The target was a CSD domain-containing protein from Bradyrhizobium.

Target sequence: MSWGKLARWNAEKAFGFVEFDYPPGEDVFCHAAVLQRAGIEPRVGTHLEFEVEEKNGKPRVRWAKRLKTWKDPVETEDTADQMVKLTGSIAHLNEEKGFLFVSRDDQPGVRVYCKYSVLRRAGVPAEVGQRVVFEIGERGGRPCVVAIEVAPRLT

Starting minibinder sequence: RRWPEVLAETARKNPGISPELAREFERIMAMHVRRVGDERYLNEEDGEDMIIDVYQRTQDVNAADAFADFWDYWKRAQQ

Computed backbone of the complex, before any changes:
Amino acid sequence: MSWGKLARWNAEKAFGFVEFDYPPGEDVFCHAAVLQRAGIEPRVGTHLEFEVEEKNGKPRVRWAKRLKTWKDPVETEDTADQMVKLTGSIAHLNEEKGFLFVSRDDQPGVRVYCKYSVLRRAGVPAEVGQRVVFEIGERGGRPCVVAIEVAPRLT
Amino acid sequence: RRWPEVLAETARKNPGISPELAREFERIMAMHVRRVGDERYLNEEDGEDMIIDVYQRTQDVNAADAFADFWDYWKRAQQ
């Protein structure tokens, strides 16, 4: 099993070469039919999962599948700019690894990543079920909690 | 050390890592590979992003925990 990117493409001759991200290897020949069978548009830079076979003593791509990347910014993250406060609860804690997830009252089943240091700096108790008010920002296109506090009470 | 071997070893010790989940871990790691010249490596600081990616792809906080455990093991194995 190999992972890499389409590095070169010759549309007229219907072939290209895939470079390895992992494991290390030399660029491998890929015929257009391989990508066509997979429904992949042959665009240089496309991330691929693939297998190499040997035909007539030469390596080639046997099959490929497109990988989607979370690194590609598709849109500007509006939550950080708007500072919309959301309500929810601490739903999952991993104190050992230093992260947690909060629930959103407005989207049941959705969890948002929160670094433990964000919780600690805000003085919020690290307990599952703790009611919180929080704001979502982004980290490389990834939603995450950027501000959090104990849910306000009328006192 | 090659991450498929380390991941297979981790999966044997943690029944929460199904073959399907192990494949997701490999996909996510492959997308975070960095290059300097001919060298390929995974940056330790990308581990947090990969934990988030695991959650986003699986919608399972337990999968995120399992990746975090694997990532710690991987980092120690590289020292």
């Amino acid at each position: 099993m190999s992972w890499g990117k389409l590095a070169r493409w010759n549309a007229e001759k219907a072939f290209g070469f895939v470079e390895f991200d992992y494991p290390p290897g030399e660029d491998v020949f890929c015929h257009a039919a391989v990508l066509q069978r997979a429904g992949i548009e042959p665009r240089v830079g496309t991330h691929l999962e693939f297998e190499v076979e040997e035909k007539n003593g030469k390596p080639r791509v046997r099959w490929a599948k497109r990988l989607k990347t979370w690194k590609d910014p598709v849109e500007t993250e509006d939550t950080a700019d708007q500072m919309v406060k959301l309500t929810g609860s601490i739903a999952h804690l991993n104190e050992e690894k230093g992260f947690l997830f909060v629930s959103r009252d407005d989207q049941p089943g959705v969890r948002v990543y929160c670094k433990y240091s964000v919780l600690r700096r805000a003085g919020v108790p690290a307990e599952v079920g703790q009611r919180v008010v929080f704001e979502i920002g982004e980290r490389g296109g990834r939603p995450c909690v950027v501000a959090i506090e104990v849910a306000p009470r009328l006192t | 050390r090659r991450w498929p071997e380390v991941l297979a070893e981790t999966a044997r010790k943690n029944p929460g890592i199904s073959p399907e989940l192990a494949r997701e871990f490999e996909r996510i790691m492959a997308m975070h590979v960095r290059r300097v010249g001919d060298e390929r490596y995974l940056n330790e600081e990308d581990g947090e992003d990969m934990i988030i990616d695991v959650y986003q792809r699986t919608q399972d906080v337990n999968a995120a925990d399992a990746f975090a455990d694997f990532w710690d093991y991987w980092k120690r194995a590289q020292q």

Every structure and binding outcome described here was computed rather than measured.

## Mutant 1: positions 49 and 65

Glutamine in place of the binder's Asp49, with asparagine in place of Asp65, was predicted to be severely damaging relative to the starting design, the initial baseline. Asp49 had formed salt bridges with target Arg139 and Arg142, while Asp65 had hydrogen-bonded to target His92 and Asn94. Both amides kept polarity but removed a negative charge. The mutant could not be placed reliably, and neither substitution could be singled out.

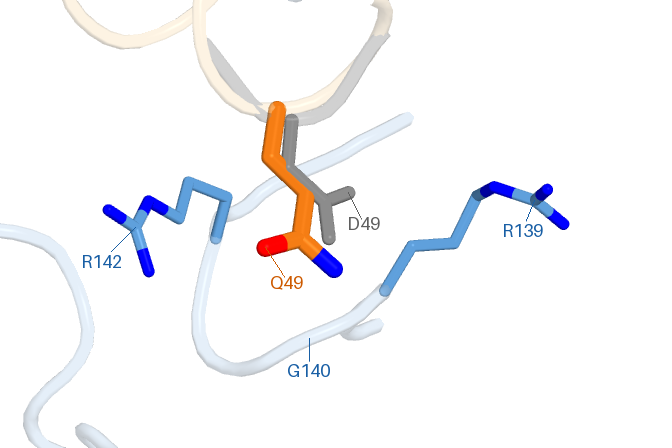
Glutamine in place of binder Asp49 near target Arg139 and Arg142, with the old side chain gray, the new one orange and target residues blue. These views use one predicted model apiece and draw its polar contacts as dashes; the text counts only contacts that most of the models share.

## Mutant 2: positions 2 and 52

With leucine in place of Arg2 and arginine in place of Ile52, the predicted effect was strongly damaging. Position 2 only grazed target Tyr22 in either form. Ile52 had rested against target Tyr113 and Arg142. Arginine kept those contacts and added hydrogen bonds to the target backbone, but brought its positive charge close to target Arg139, a repulsion that may have outweighed them.

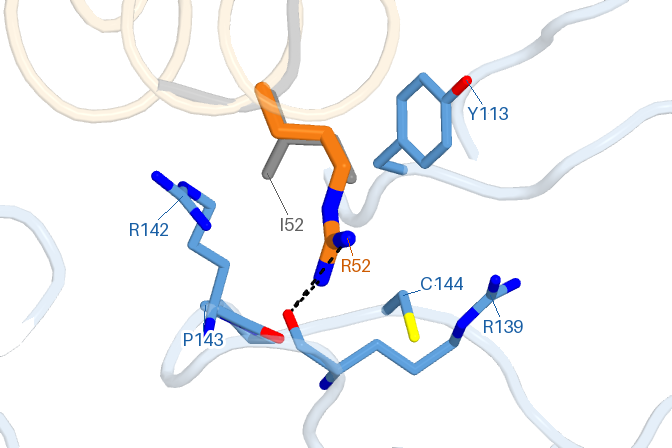
Arginine in place of binder Ile52, among target Tyr113, Arg139 and Arg142.

## Mutant 3: positions 35 and 64

Glutamine in place of Arg35 and leucine in place of Ala64 were together predicted to be highly damaging. Arg35 had paired with target Glu19, and Ala64 had lain against target Phe101. No dependable arrangement emerged, so a lost salt bridge and crowding at the aromatic ring both remained conjectures.

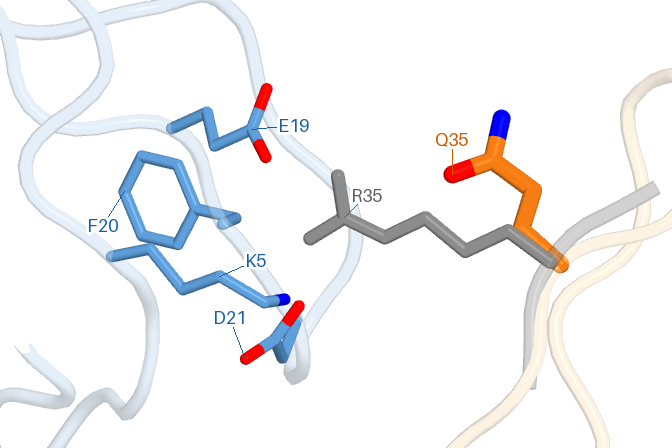
Glutamine in place of binder Arg35, overlaid on the earlier pose near target Glu19 and Asp21.

## Mutant 4: positions 65 and 68

This mutant carried threonine in place of Asp65 and tryptophan in place of Ala68, a combination predicted to be severely damaging. Its position on the target was uncertain. Threonine may have been too short to reach target His92 and Asn94, and an indole too large for the space alanine had occupied against target Lys97 and Phe99.

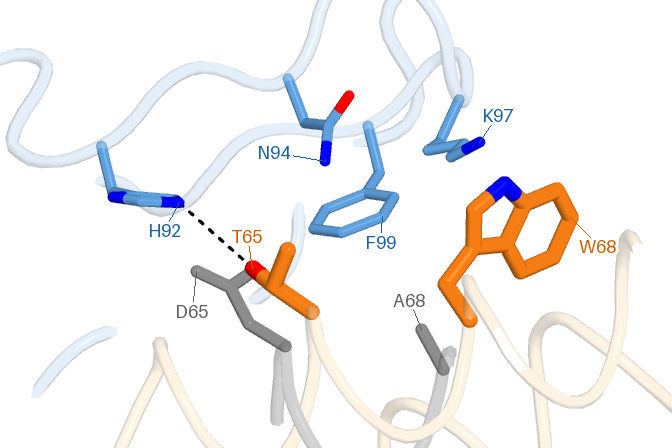
Threonine in place of binder Asp65 and tryptophan in place of Ala68, with target His92, Asn94, Lys97 and Phe99.

## Mutant 5: positions 27 and 55

Tyrosine in place of Arg27, alongside arginine in place of Tyr55, was predicted to be damaging. Position 27 exchanged a salt bridge with target Glu49 for contact with target Leu67. Arg55 still lay against target Phe101 and Arg111, but its hydrogen bond moved from the backbone of Arg111 to that of Gly109. A flexible cation plausibly suited this aromatic and basic surface less well than a phenol ring.

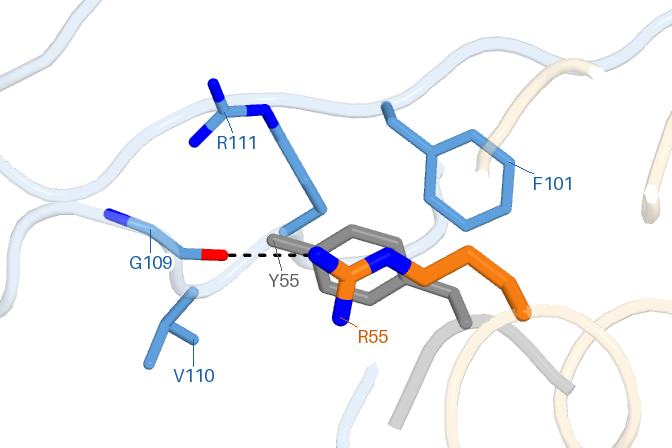
Arginine in place of binder Tyr55, beside target Phe101, Gly109 and Arg111.

## Mutant 6: positions 53 and 56

Introducing asparagine in place of Asp53 and methionine in place of Gln56 was predicted to be very damaging. The salt bridge from position 53 to target Arg142 became a hydrogen bond, and methionine only brushed target Pro143. Both positions lost contact with target Trp70, and several contacts from the binder's second helix disappeared. The missing charge pair was one plausible contributor.

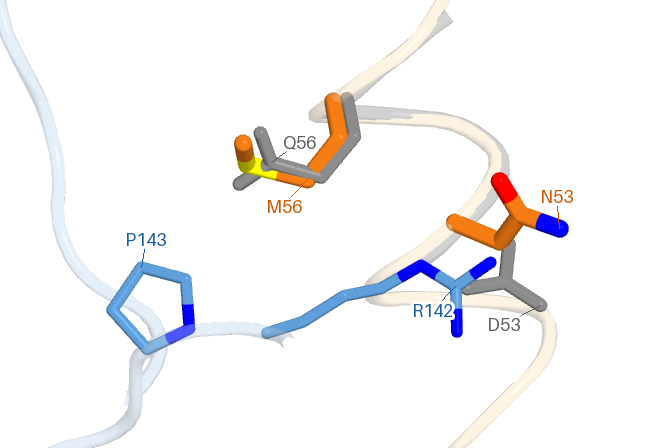
Asparagine in place of binder Asp53 and methionine in place of Gln56 near target Arg142 and Pro143, with the old binder overlaid on the new pose.

## Mutant 7: positions 26 and 52

For valine in place of Glu26 and tyrosine in place of Ile52, the prediction was strongly damaging. The binder shifted, and position 26 moved from target Trp3 to Tyr22. Tyr52 met target Arg142 and Pro143 but lacked isoleucine's contact with target Tyr113. Taken with mutant 2, this suggested a preference for a compact aliphatic group at position 52.

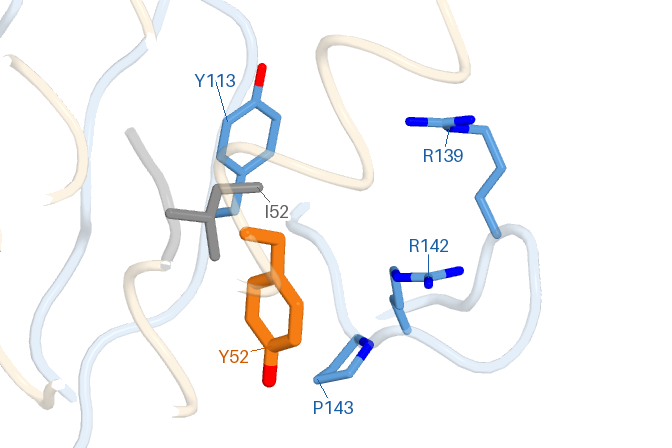
Tyrosine in place of binder Ile52, with target Tyr113, Arg142 and Pro143.

## Mutant 8: positions 40 and 68

Aspartate in place of Arg40 and glutamate in place of Ala68 were predicted to be severely damaging. Arg40, in a binder loop, had hydrogen-bonded to the backbone of target Phe20 and Asp21. Glutamate might have paired with target Lys97, but might also have crowded target Phe99. Without a trustworthy model of the complex, the cause stayed open.

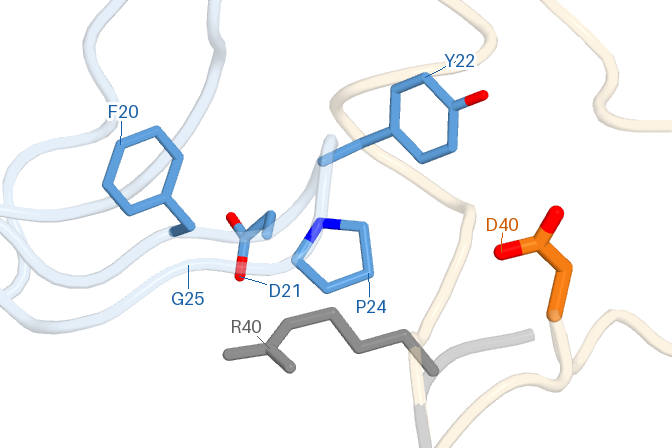
Aspartate in place of binder Arg40, overlaid on the earlier pose near target Phe20, Asp21 and Pro24.

## Mutant 9: positions 35 and 53

Placing glutamate in place of both Arg35 and Asp53 had a highly damaging predicted effect. Charge reversal at position 35 removed the salt bridge to target Glu19, and the binder shifted, losing contacts with target Trp3, Tyr22 and Glu49. Glu53 still paired with target Arg142, so keeping that bridge was not sufficient. Its longer reach or the reversed charge could have been responsible.

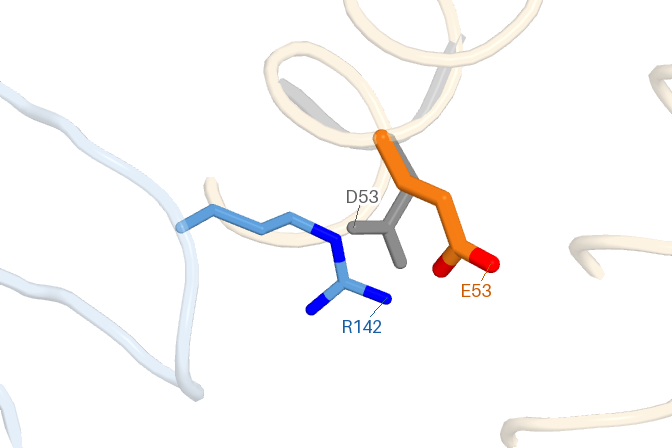
Glutamate in place of binder Asp53 beside target Arg142, with the old binder overlaid on the new pose.

## Mutant 10: positions 31 and 55

Lysine in place of Met31, combined with tryptophan in place of Tyr55, was predicted to be severely damaging. No binding mode could be assigned with confidence. Met31 had lain along target Leu67, Lys68 and Thr69, where another positive charge may have been unwelcome. Tryptophan remained aromatic but was bulkier and lacked tyrosine's hydroxyl, the likely donor to the backbone of target Arg111.

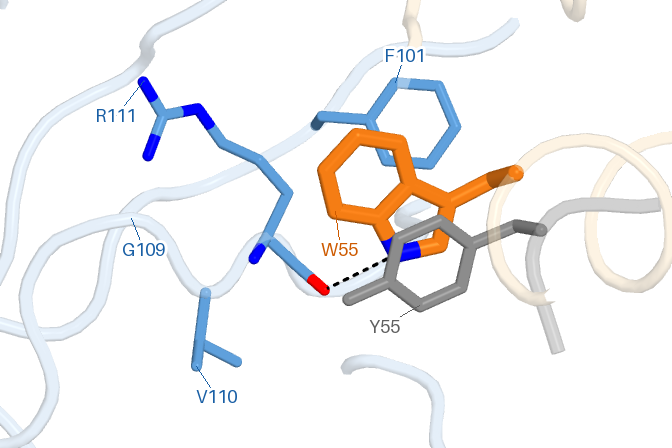
Tryptophan in place of binder Tyr55, near target Phe101 and Arg111.

## Mutant 11: positions 31 and 53

The pairing of isoleucine in place of Met31 with asparagine in place of Asp53 was predicted to be damaging. In a shifted complex, Ile31 met target Trp3 instead of the stretch around Leu67. Asn53 again offered target Arg142 a hydrogen bond without a complementary charge. That recurring loss hinted at the value of an acid here, although it was never tested alone.

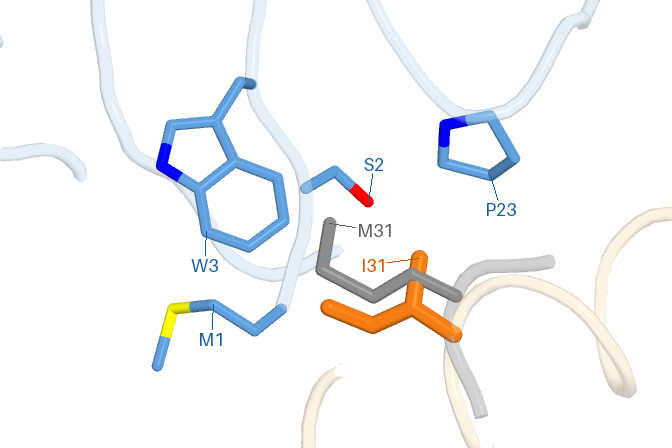
Isoleucine in place of binder Met31 near target Trp3 and Pro23, with the old binder overlaid on the new pose.

## Mutant 12: positions 23 and 48

With glutamate in place of Arg23 and tyrosine in place of Glu48, the change was predicted to be very damaging. Arg23 had no stable partner, whereas Glu48 had formed salt bridges with target Lys115 and Arg139 and a hydrogen bond with target Tyr113. Removing that well-connected carboxylate seemed the likelier cause, though the mutant's own contacts could not be established.

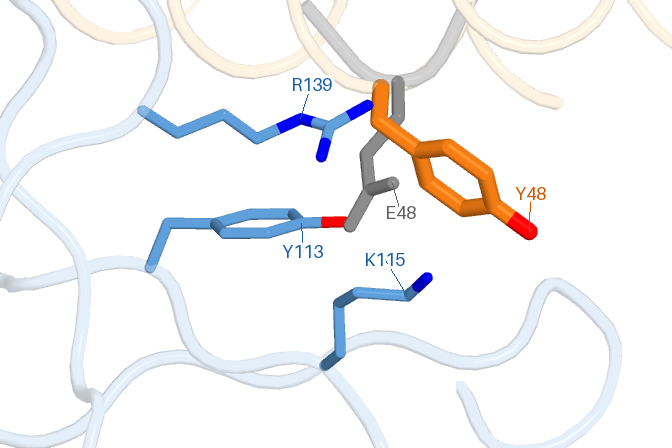
Tyrosine in place of binder Glu48, among target Tyr113, Lys115 and Arg139.

## Mutant 13: positions 32 and 40

Leucine in place of His32 and alanine in place of Arg40 were predicted to be tolerated, with essentially no change, and were not retained. The hydrogen bonds from His32 to target Arg142 and from Arg40 to the target backbone vanished. The binder shifted, bringing its Met31 onto target Trp3 and its Arg34 onto target Asp21. Either the lost bonds contributed little or the new contacts compensated.

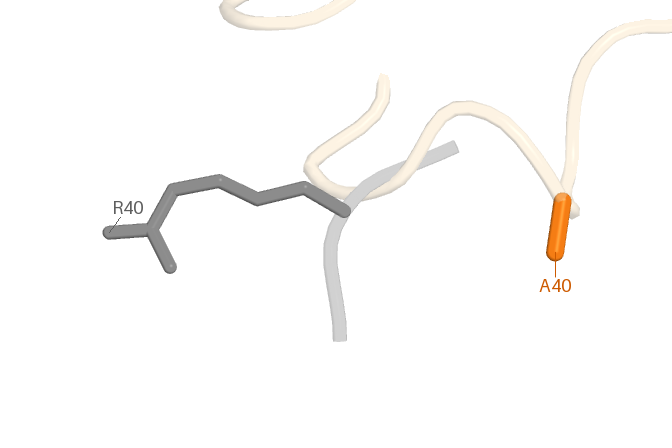
Alanine in place of binder Arg40, with the old binder overlaid on the new pose and no target residue close enough to draw.

## Mutant 14: positions 11 and 49

Leucine in place of both Ala11 and Asp49 was predicted to be advantageous, and this mutant became the baseline. Position 11, in the first helix, had no lasting target contact before or after. Leu49 gave up the salt bridges to target Arg139 and Arg142 yet stayed against both residues as the binder shifted.

Arginine has a hydrocarbon stem beneath its charged tip, and leucine may have covered this surface without the cost of stripping water from a carboxylate. An indirect contribution from Leu11 could not be excluded.

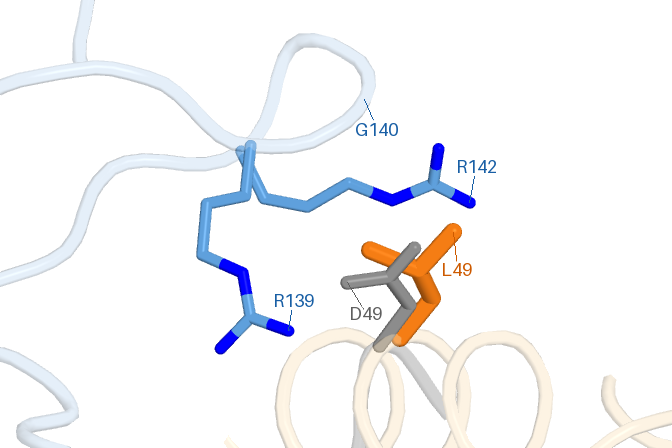
Leucine in place of binder Asp49 near target Arg139 and Arg142, with the old binder overlaid on the new pose.

## Mutant 15: positions 32 and 55

On the new baseline, tyrosine in place of His32 and alanine in place of Tyr55 were predicted to be damaging. Tyr32 preserved the hydrogen bond to target Arg142. Ala55 still touched target Phe101 but lost both the packing and the backbone hydrogen bond at target Arg111, making removal of the phenol the more probable cause.

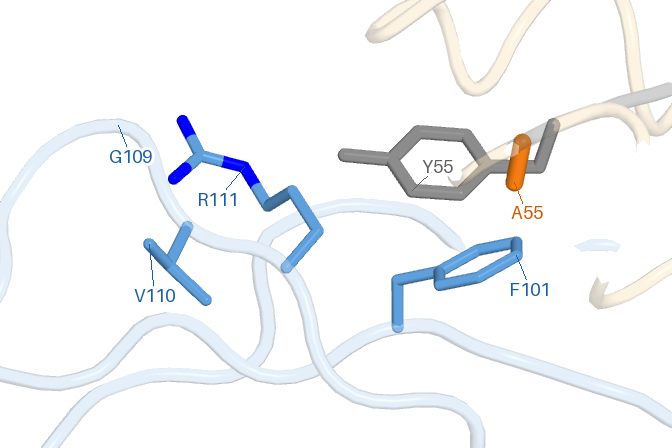
Alanine in place of binder Tyr55, facing target Phe101 and Arg111.

## Mutant 16: positions 34 and 55

Serine in place of Arg34, together with threonine in place of Tyr55, was predicted to be severely damaging. The complex could not be modelled convincingly. Since Arg34 had made no consistent target contact, suspicion fell on position 55. Threonine, short and branched, could hardly reproduce tyrosine's reach and is also a relatively poor helix former.

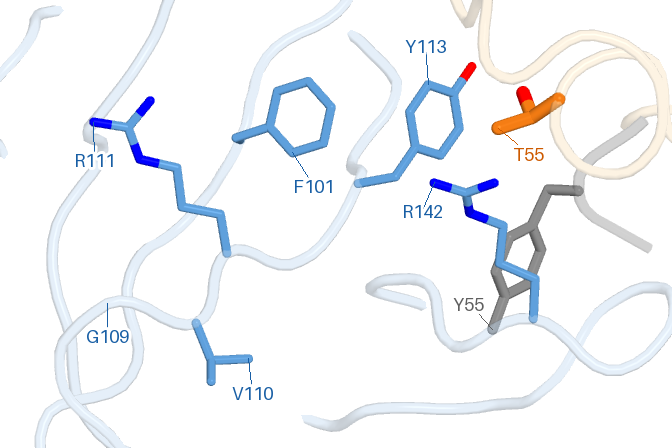
Threonine in place of binder Tyr55, with target Phe101, Arg111 and Tyr113.

## Mutant 17: positions 10 and 56

Phenylalanine in place of Thr10 and methionine in place of Gln56 were predicted to be advantageous, and both were carried into the baseline. Position 10 formed no stable contact with the target. Gln56 had by now only skimmed target Pro143, whereas methionine settled against it, a reasonable match of flexible, nonpolar side chain and proline ring.

Methionine had scarcely reached that proline in mutant 6, so its fit apparently depended on the surrounding sequence. The gain could not be apportioned between Met56 and Phe10.

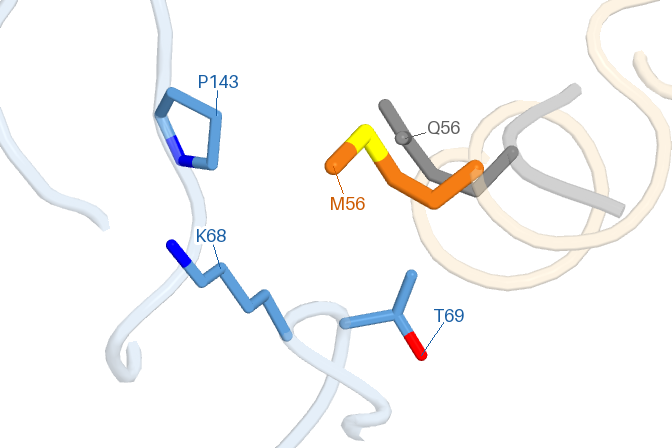
Methionine in place of binder Gln56, near target Lys68, Thr69 and Pro143.

## Mutant 18: positions 27 and 34

Serine in place of Arg27 and glutamate in place of Arg34 were predicted to be tolerated, a neutral result that left the baseline unchanged. Arg27 had only grazed target Met1, Arg34 had no persistent partner, and neither replacement engaged the target. Both positions appeared peripheral in this complex.

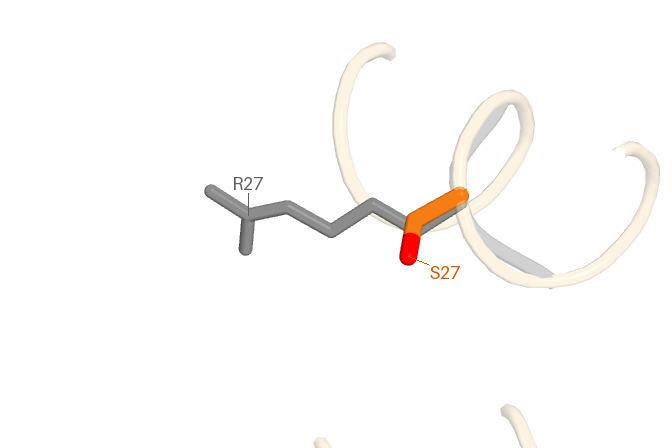
Serine in place of binder Arg27, with the old binder overlaid on the new pose and no target residue close enough to draw.

## What the predictions favored

The best design was mutant 17, with phenylalanine in place of Thr10, leucine in place of Ala11 and Asp49, and methionine in place of Gln56. Its predicted binding was far better than that of the starting design, and its interface was modelled with confidence.

Final sequence: RRWPEVLAEFLRKNPGISPELAREFERIMAMHVRRVGDERYLNEEDGELMIIDVYMRTQDVNAADAFADFWDYWKRAQQ

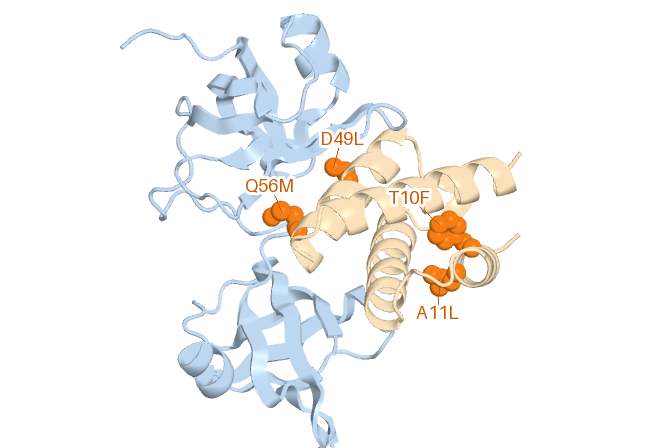
The final complex, with the target pale blue, the binder pale orange and the side chains that differ from the start as orange spheres.

The predictions favored an interface carried by the binder's third and fourth helices. The third met a basic surface with both acids and nonpolar groups. Glu48 paired with target Lys115 and Arg139, and Asp53 with target Arg142. Leu49 covered those two arginines, Ile51 met target Phe99, Ile52 lay against target Tyr113 and Arg142, and Met56 reached target Pro143. Tyr55 combined packing against target Phe101 and Arg111 with a backbone hydrogen bond, and every mutant that replaced it fared worse.

On the fourth helix, the favored design kept small nonpolar residues: Val61 and Ala64 against target Phe101, and Ala68 against target Lys97 and Phe99. Asp65 hydrogen-bonded to target His92 and Asn94, while Asp69 and Asp72 paired with target Lys97. From the second helix, only the apparently dispensable hydrogen bond between His32 and target Arg142 remained.

Because substitutions came in pairs, preferences at single positions were inferences. Within that limit, the predictions argued against bulky residues at binder positions 64 and 68, a cation or large ring at 52, loss of the acids at 48, 53 and 65, and replacement of Tyr55. They favored keeping those acids while adding flexible or aliphatic nonpolar side chains at 49 and 56.